This site on the PARP catalytic domain-containing protein from Paenibacillus posed a problem of mixed chemistry. Aromatic and aliphatic side chains lay among several acidic ones, so a binder had to cover greasy surface without stranding carboxylates, which are costly to take out of water unless they get a new partner. The binder was a nanobody, numbered here sequentially along its chain, as is the target. Every structure was computed rather than measured, and each effect came from comparing how predicted interfaces were rated.

Target sequence: MNWYHGTSKTNKEMILKTRFHTSLGIWGDGVYFSSSRDGASLFGGSIIQAHIPAAEMKHIDFKCWEVEHPNEETWPEMVKEFNCKAIAIHYPSGEIELCVFDPDVIRQINLSVTEGG

Starting nanobody: QVQLQESGGGSVQAGGSLKLSCAASGRTLSNLSMGWFRQAPGQDREFVATILTDGITNYADSVKGRFTISRDNAKNTGYLQMNSLKPEDTAVYYCAASYFRGALREADFLYWGQGTQVTVSS

Computed backbone of the complex, before any changes:
Amino acid sequence: MNWYHGTSKTNKEMILKTRFHTSLGIWGDGVYFSSSRDGASLFGGSIIQAHIPAAEMKHIDFKCWEVEHPNEETWPEMVKEFNCKAIAIHYPSGEIELCVFDPDVIRQINLSVTEGG
Amino acid sequence: QVQLQESGGGSVQAGGSLKLSCAASGRTLSNLSMGWFRQAPGQDREFVATILTDGITNYADSVKGRFTISRDNAKNTGYLQMNSLKPEDTAVYYCAASYFRGALREADFLYWGQGTQVTVSS
Repeated sequence: MNWYHGTSKTNKEMILKTRFHTSLGIWGDGVYFSSSRDGASLFGGSIIQAHIPAAEMKHIDFKCWEVEHPNEETWPEMVKEFNCKAIAIHYPSGEIELCVFDPDVIRQINLSVTEGG
Repeated sequence: QVQLQESGGGSVQAGGSLKLSCAASGRTLSNLSMGWFRQAPGQDREFVATILTDGITNYADSVKGRFTISRDNAKNTGYLQMNSLKPEDTAVYYCAASYFRGALREADFLYWGQGTQVTVSS
């Protein structure tokens, strides 16, 4: 499955030279990917396509998760209890959001430079 | 459980202005991406604007320069300022929100308001 990360031209160059940087999101501190290029492009027109091994992921169905965990402030702590390197959140639209806690599992497959959305 | 309620719709002459509000309850709006959509009679619902949690905004080409999306996290409320209104802006306007960071298309939004009518006469 292809995973897309949208960022600035400058940050893409930095990532290619060194590594991905984590950032804070609703699921915790990690590197965030979208299953769609369009979703990723909202964060910047420079797209990095990556591979993360499926064995490293825990999958979350968002509808079930929200019912069971009504306080989103607890979500970073709750997902840490899975002891996984990444979580894949399946939204009702069919879009998947990936949060990678350990950037060392990220493998770059293709370097796609596509401007805009 | 997020509940969204639009207000501020109404009738206005072409060239006029309206400001729509979207009050959120049940959850903190600052943790959500927020958007506005509209649906004219006989048309599919179309994207108007979105504001991400980090403040990045996106607009449909048809409204750029005329509409401004914003939010006031202290009031848990989003806004759509609509200037230079045209008859083709006539629609039901819907507020929408999502925890999905990449939410752009109608299907990406998890929570929806009931809609408010905007009518622009020539």

At the start, the nanobody's CDR1 lay by the target's Ile26, Pro70 and Glu72, and CDR2 rested on the helix bearing Leu42 and Phe43. CDR3 made most of the contacts, reaching from the target's Phe62, Glu66 and Trp75 to the strand residues Tyr91, Glu95 and Glu97. Each design added one nanobody mutation to the incumbent, meaning the best design up to that point.

Arg27Ser, in CDR1, was predicted to bind more tightly than the starting nanobody and became the incumbent. The arginine had hydrogen-bonded to the backbone of the target's Pro70, whereas the serine bonded to Glu72. A short hydroxyl side chain has little flexibility to lose on binding, which may have outweighed giving up a positive charge near an acidic surface.

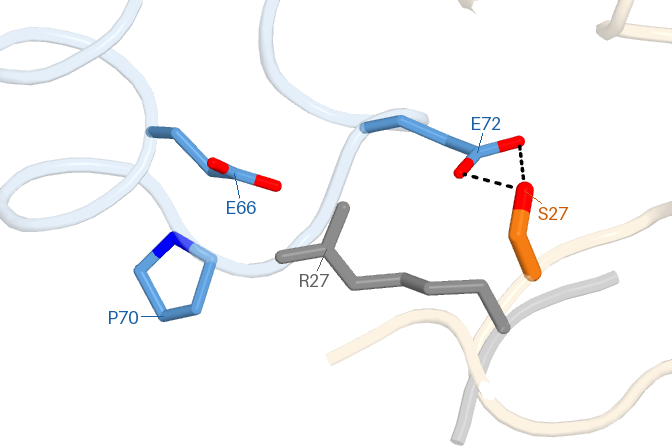
Arg27Ser beside the target's Glu66, Pro70 and Glu72, with the old side chain in gray, the new one in orange and target residues in blue. These views use one predicted model apiece and draw its polar contacts as dashes; the text goes by what most predictions agree on, which may be fewer bonds.

Tyr111Phe, in CDR3, gave a predicted loss. The tyrosine had both packed against the target's Glu66 and hydrogen-bonded to it, but phenylalanine hardly reached that residue. Since the two differ only by a hydroxyl, that group probably held the ring against the carboxylate. Added packing between the nanobody's Asn58 and the target's Leu42 did not make up the difference.

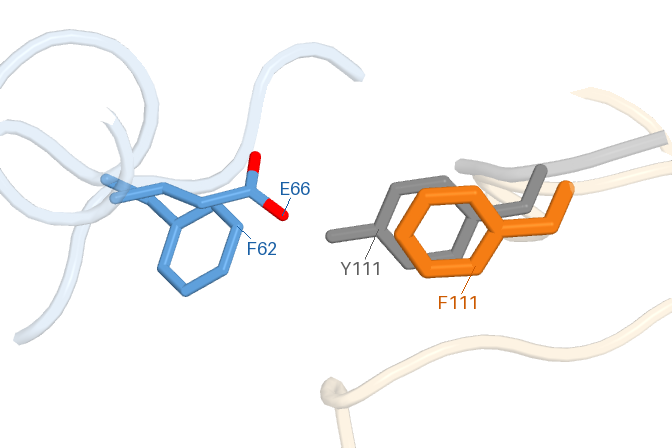
Tyr111Phe with the target's Phe62 and Glu66.

With Gly102Arg, in CDR3, the nanobody was predicted to bind much more weakly. Glycine had only grazed the target's Gly39, Leu42 and Phe43. Arginine packed against Gly39 and Phe43, while the nanobody's neighboring Arg101 lost its backbone hydrogen bond to the target's Glu97. The long, charged side chain may have been too much for this space, particularly as it found no acidic partner.

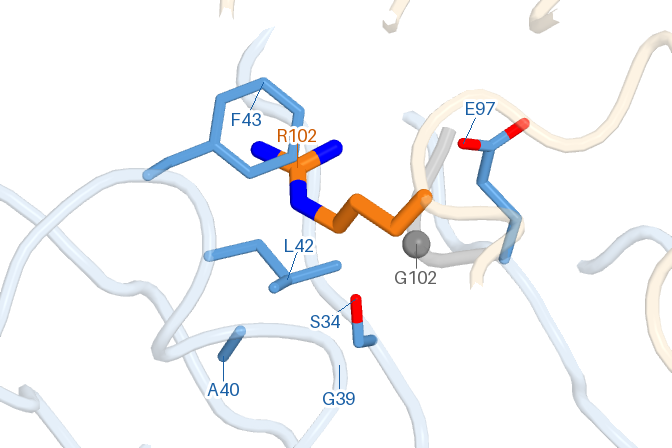
Gly102Arg with the target's Ser34, Gly39, Leu42, Phe43 and Glu97.

Leu110Ile, also in CDR3, led to weaker predicted binding. Leucine had lain against the target's Phe62, Tyr91 and Pro92, and isoleucine kept two of these but missed Tyr91. The isomers are similarly greasy, so shape was the likely cause: isoleucine branches closer to the backbone and fills a hollow differently.

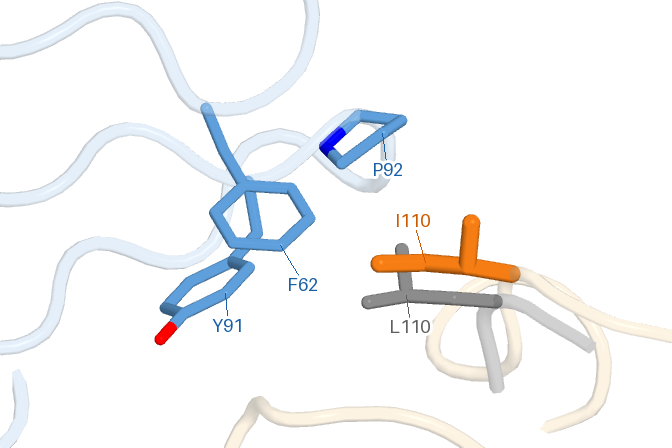
Leu110Ile with the target's Phe62, Tyr91 and Pro92.

Ser27Tyr came out as a predicted loss, so serine stayed. The hydrogen bond to the target's Glu72 disappeared, and the ring only brushed Pro70 and Glu72. Tyrosine also has a hydroxyl, but apparently carried it too far from the backbone to do the same job.

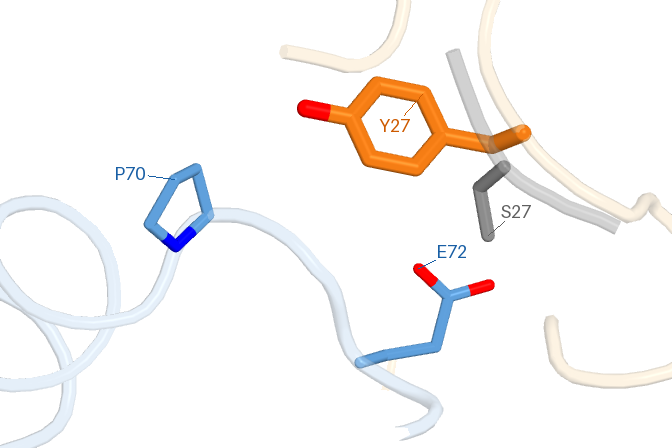
Ser27Tyr with the target's Pro70 and Glu72.

Phe100Tyr, in CDR3, produced a predicted gain and was carried forward. The ring still packed on the target's Tyr91, Glu95 and Glu97, and the new hydroxyl added hydrogen bonds to Ser34 and Glu95. This suggested that the phenylalanine had pointed toward polar groups it could not satisfy. The nanobody's Asn58 also picked up packing on the target's Leu42.

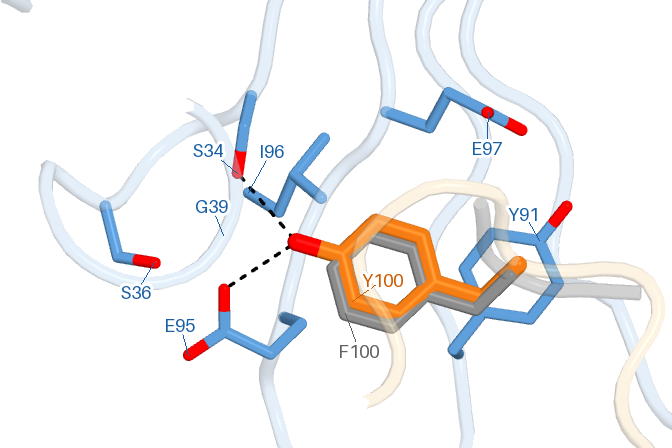
Phe100Tyr with the target's Ser34, Tyr91, Glu95 and Glu97.

The Tyr111Asn design was predicted to bind more weakly than this new incumbent. Asparagine can donate hydrogen bonds, but it was seemingly too short here and made only marginal contact with the target's Glu66. The nanobody's Gln1 moved against the target's Glu66 and Pro70, but Asn58 lost its packing on the target's Leu42, and Tyr99 and Arg101 lost hydrogen bonds to the target's Glu72 and Glu97, respectively.

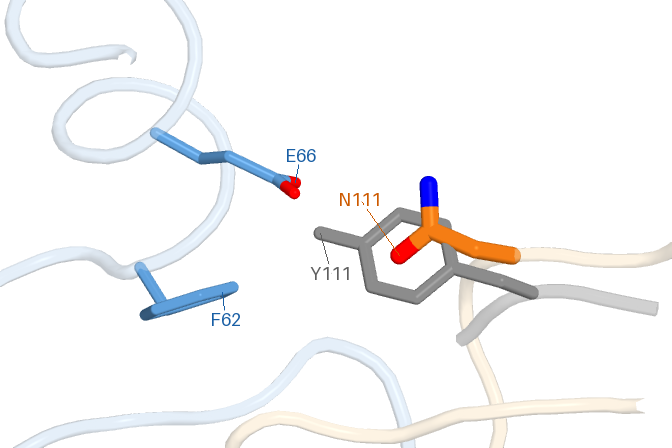
Tyr111Asn with the target's Phe62 and Glu66.

Leu52Tyr, in CDR2, brought a large predicted loss. Leucine had packed on the target's Leu42 and Phe43, whereas tyrosine kept only Leu42. The nanobody's Asp108 gained a bond to the backbone of the target's Ser93, but its Thr28, Asn58 and Arg101 lost contacts with the target's Glu72, Leu42 and Tyr32, respectively. Changes spread across all three loops suggested that the larger, flat ring had shifted the whole fit.

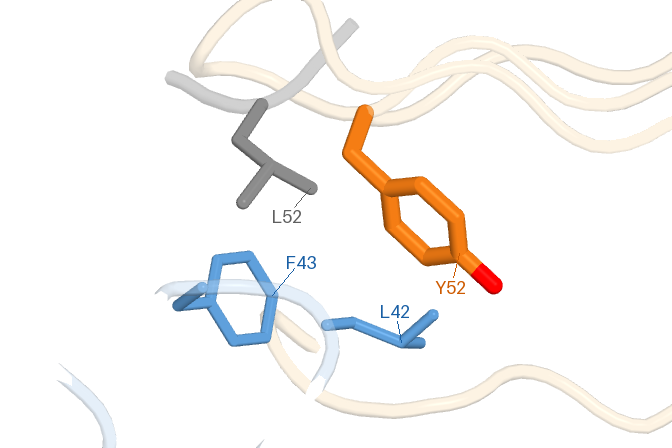
Leu52Tyr with the target's Leu42 and Phe43.

For Tyr99Gly, in CDR3, predicted binding was far weaker. The tyrosine had packed on the target's Phe62, Glu72 and Trp75 and hydrogen-bonded to Glu72. The glycine design yielded no reliable binding arrangement, so its contacts could not be interpreted. Removing a large side chain and loosening the loop were both plausible causes.

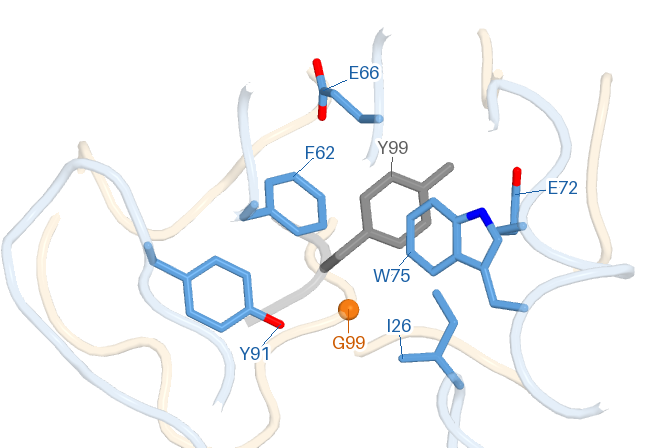
Tyr99Gly with the target's Phe62, Glu66, Glu72 and Trp75.

Tyr111Pro resulted in a predicted loss. Proline, which has no hydrogen-bond donor, gave up the target's Glu66 and found no consistent contact in its place. The nanobody's Arg105 and Ala107 gained packing around the target's Pro92 and Ser93, while its Thr28, Asn31 and Asp54 lost contacts. Like phenylalanine and asparagine, proline lacked tyrosine's combination of reach and a donor group.

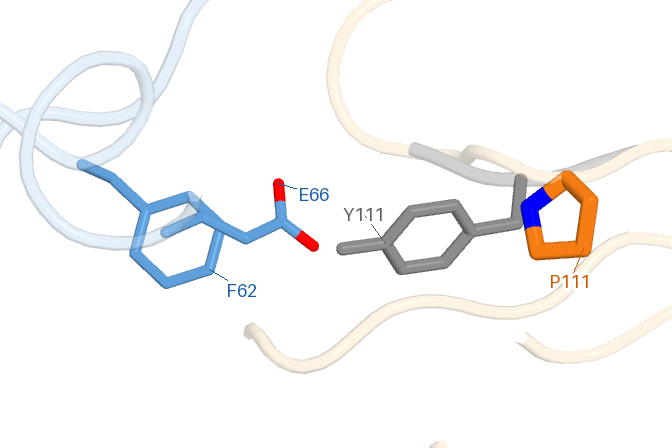
Tyr111Pro with the target's Phe62 and Glu66.

Gly102Asn was predicted to bind more tightly and took over as the incumbent. Where glycine had made only glancing contacts, asparagine packed on the target's Ser34 and Gly39 and hydrogen-bonded to the Gly39 backbone. The nanobody's Arg105 lost a salt bridge to the target's Glu95, and Arg101 again lost its backbone bond to Glu97, so that bond alone could not explain the arginine result. The space seemed to suit a compact, neutral amide.

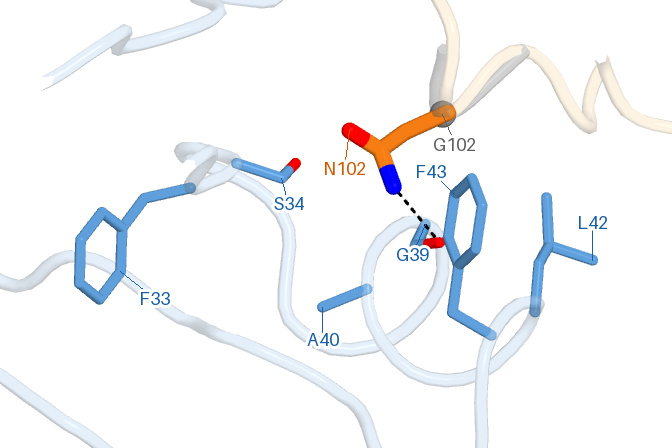
Gly102Asn with the target's Ser34, Gly39, Leu42 and Phe43.

Asn31Phe, in CDR1, left predicted binding about the same, and the incumbent stood. Both residues packed on the target's Ile26 and Glu72. Phenylalanine gave up the hydrogen bond to Glu72 and added packing on Glu73, which may have been an even trade.

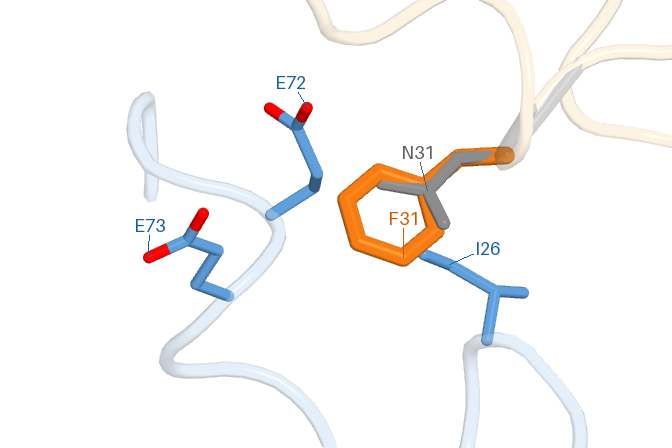
Asn31Phe with the target's Ile26, Glu72 and Glu73.

Thr28Lys, in CDR1, made no real difference to predicted binding and was not kept. The backbone hydrogen bond to the target's Glu72 survived, and lysine added a salt bridge to Glu73. Surface salt bridges often yield little because water already satisfies both charges, which could have been the case here.

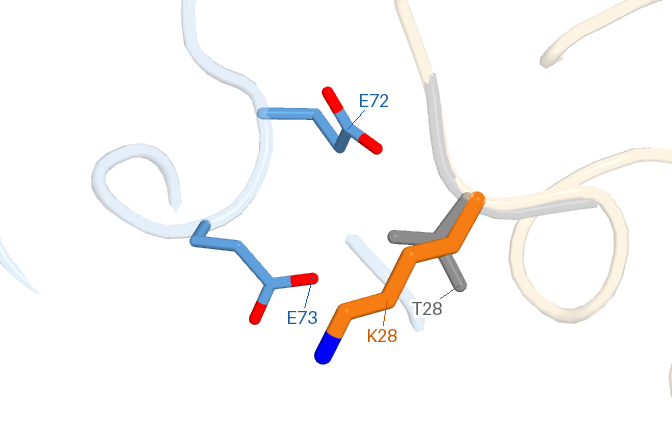
Thr28Lys with the target's Glu72 and Glu73.

Tyr99Arg was predicted to bind about as tightly as the incumbent, so tyrosine remained. Arginine retained the packing on the target's Phe62, Glu72 and Trp75, added Ile26, and formed salt bridges to Glu66 and Glu72 in place of tyrosine's hydrogen bond. Taken with the glycine result, this suggested a need for a large side chain with a polar tip, though not necessarily an aromatic one.

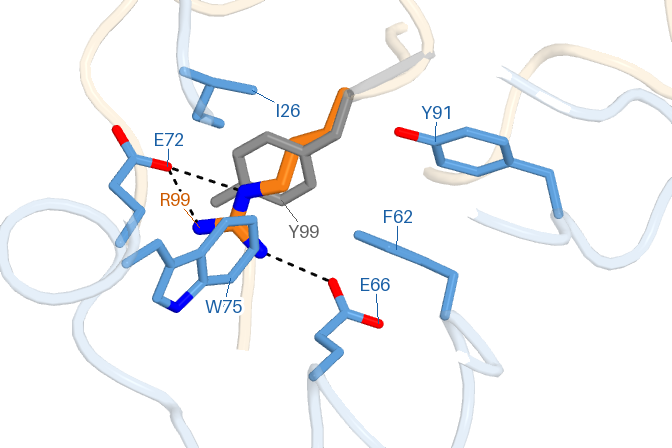
Tyr99Arg with the target's Ile26, Phe62, Glu66, Glu72 and Trp75.

Ile56Thr, in CDR2, showed neither a predicted gain nor a loss and was set aside. Isoleucine's packing on the target's Phe43 gave way to a faint contact with Leu42, while the nanobody's Arg105 regained its salt bridge to the target's Glu95. Either the packing mattered little or the two changes offset each other.

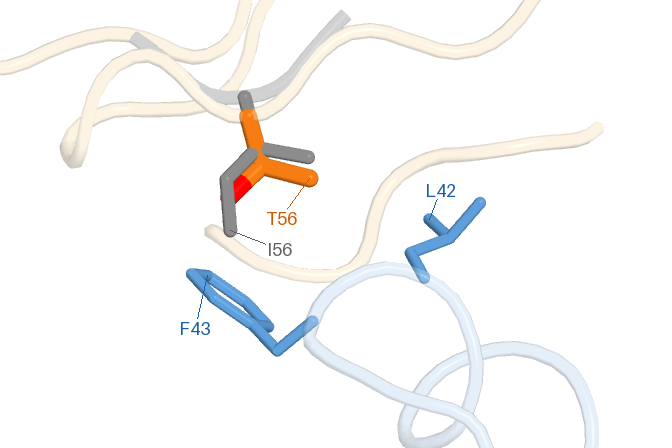
Ile56Thr with the target's Leu42 and Phe43.

With Asp54Asn, also in CDR2, predicted binding was essentially unchanged, and aspartate stayed. These similarly shaped residues both packed on the target's Phe43, so the charge appeared unimportant at this spot.

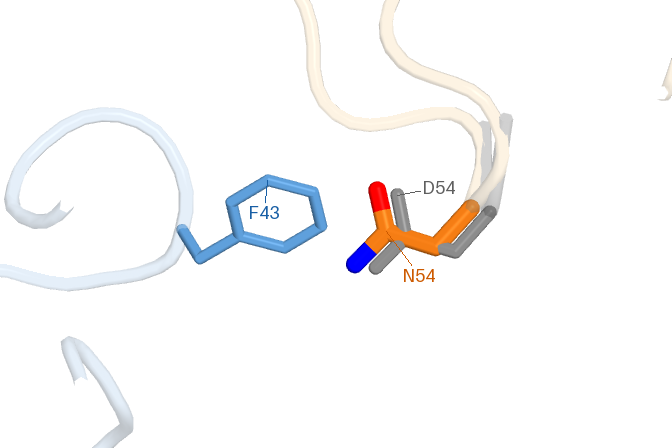
Asp54Asn with the target's Phe43.

Ala107Pro, in CDR3, was neutral for predicted binding and was not adopted. Alanine and proline each just skimmed the target's Ser93. The loop evidently tolerated a stiffer backbone here without profiting from it.

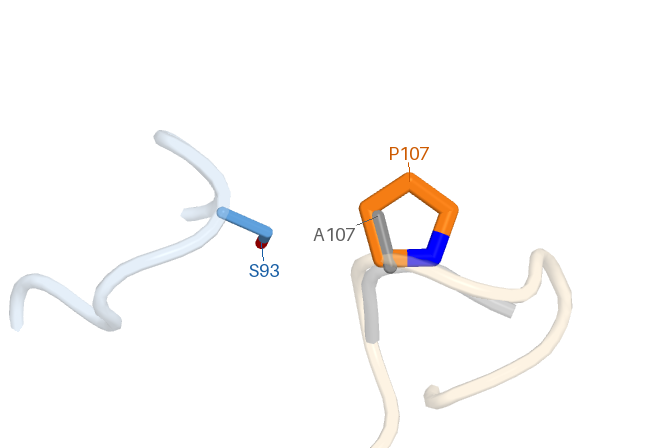
Ala107Pro with the target's Ser93.

Thr28Ser had little effect on predicted binding, leaving the incumbent in place. Threonine's backbone hydrogen bond to the target's Glu72 faded to a passing contact with serine. The contacts did not explain why this carried no clear cost, unless the bond had been worth little.

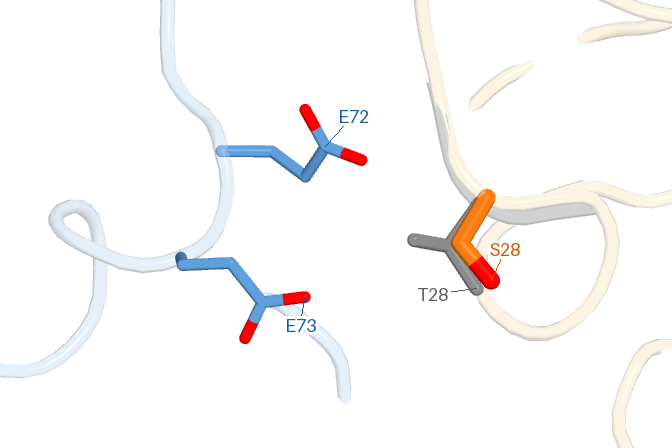
Thr28Ser with the target's Glu72 and Glu73.

The best design overall carried Arg27Ser, Phe100Tyr and Gly102Asn. It was predicted to bind far more tightly than the starting nanobody, and its interface was modelled with confidence.

Final nanobody: QVQLQESGGGSVQAGGSLKLSCAASGSTLSNLSMGWFRQAPGQDREFVATILTDGITNYADSVKGRFTISRDNAKNTGYLQMNSLKPEDTAVYYCAASYYRNALREADFLYWGQGTQVTVSS

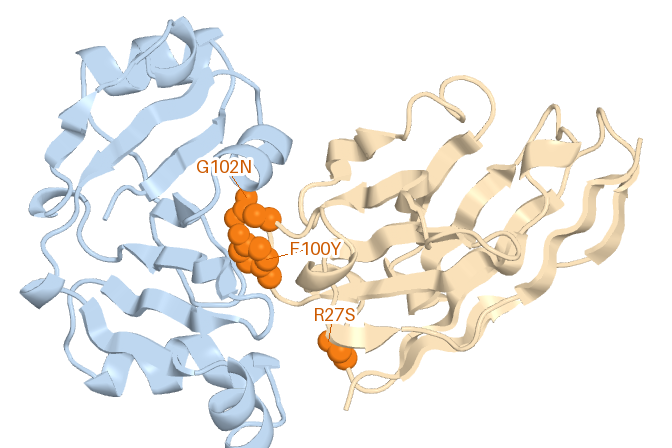
The whole final complex, with the target in pale blue, the nanobody in pale orange and the side chains that differ from the start as orange spheres.

For this target, the predictions favored close-fitting side chains that put a hydrogen-bonding group at just the right distance. CDR3 carried most of the interface. It did best with tyrosine at 100 for the target's Ser34 and Glu95, asparagine at 102 for the Gly39 backbone, tyrosine at 111 for Glu66, and a large, polar-tipped tyrosine or arginine at 99 against Phe62, Glu72 and Trp75. In CDR1, a small serine at 27 suited the target's Glu72. Leucine was preferred on the greasy patches, at 52 against the target's Leu42 and Phe43 and at 110 against Phe62, Tyr91 and Pro92.

The predictions argued against bulky side chains at the nanobody's positions 27, 52 and 102, glycine at 99, isoleucine at 110, and removing the tyrosine hydroxyl at 100 or 111. Positions 28, 31, 54, 56 and 107 tolerated the substitutions tried. Despite the site's acidity, added positive charge brought no predicted gain, even where it formed salt bridges.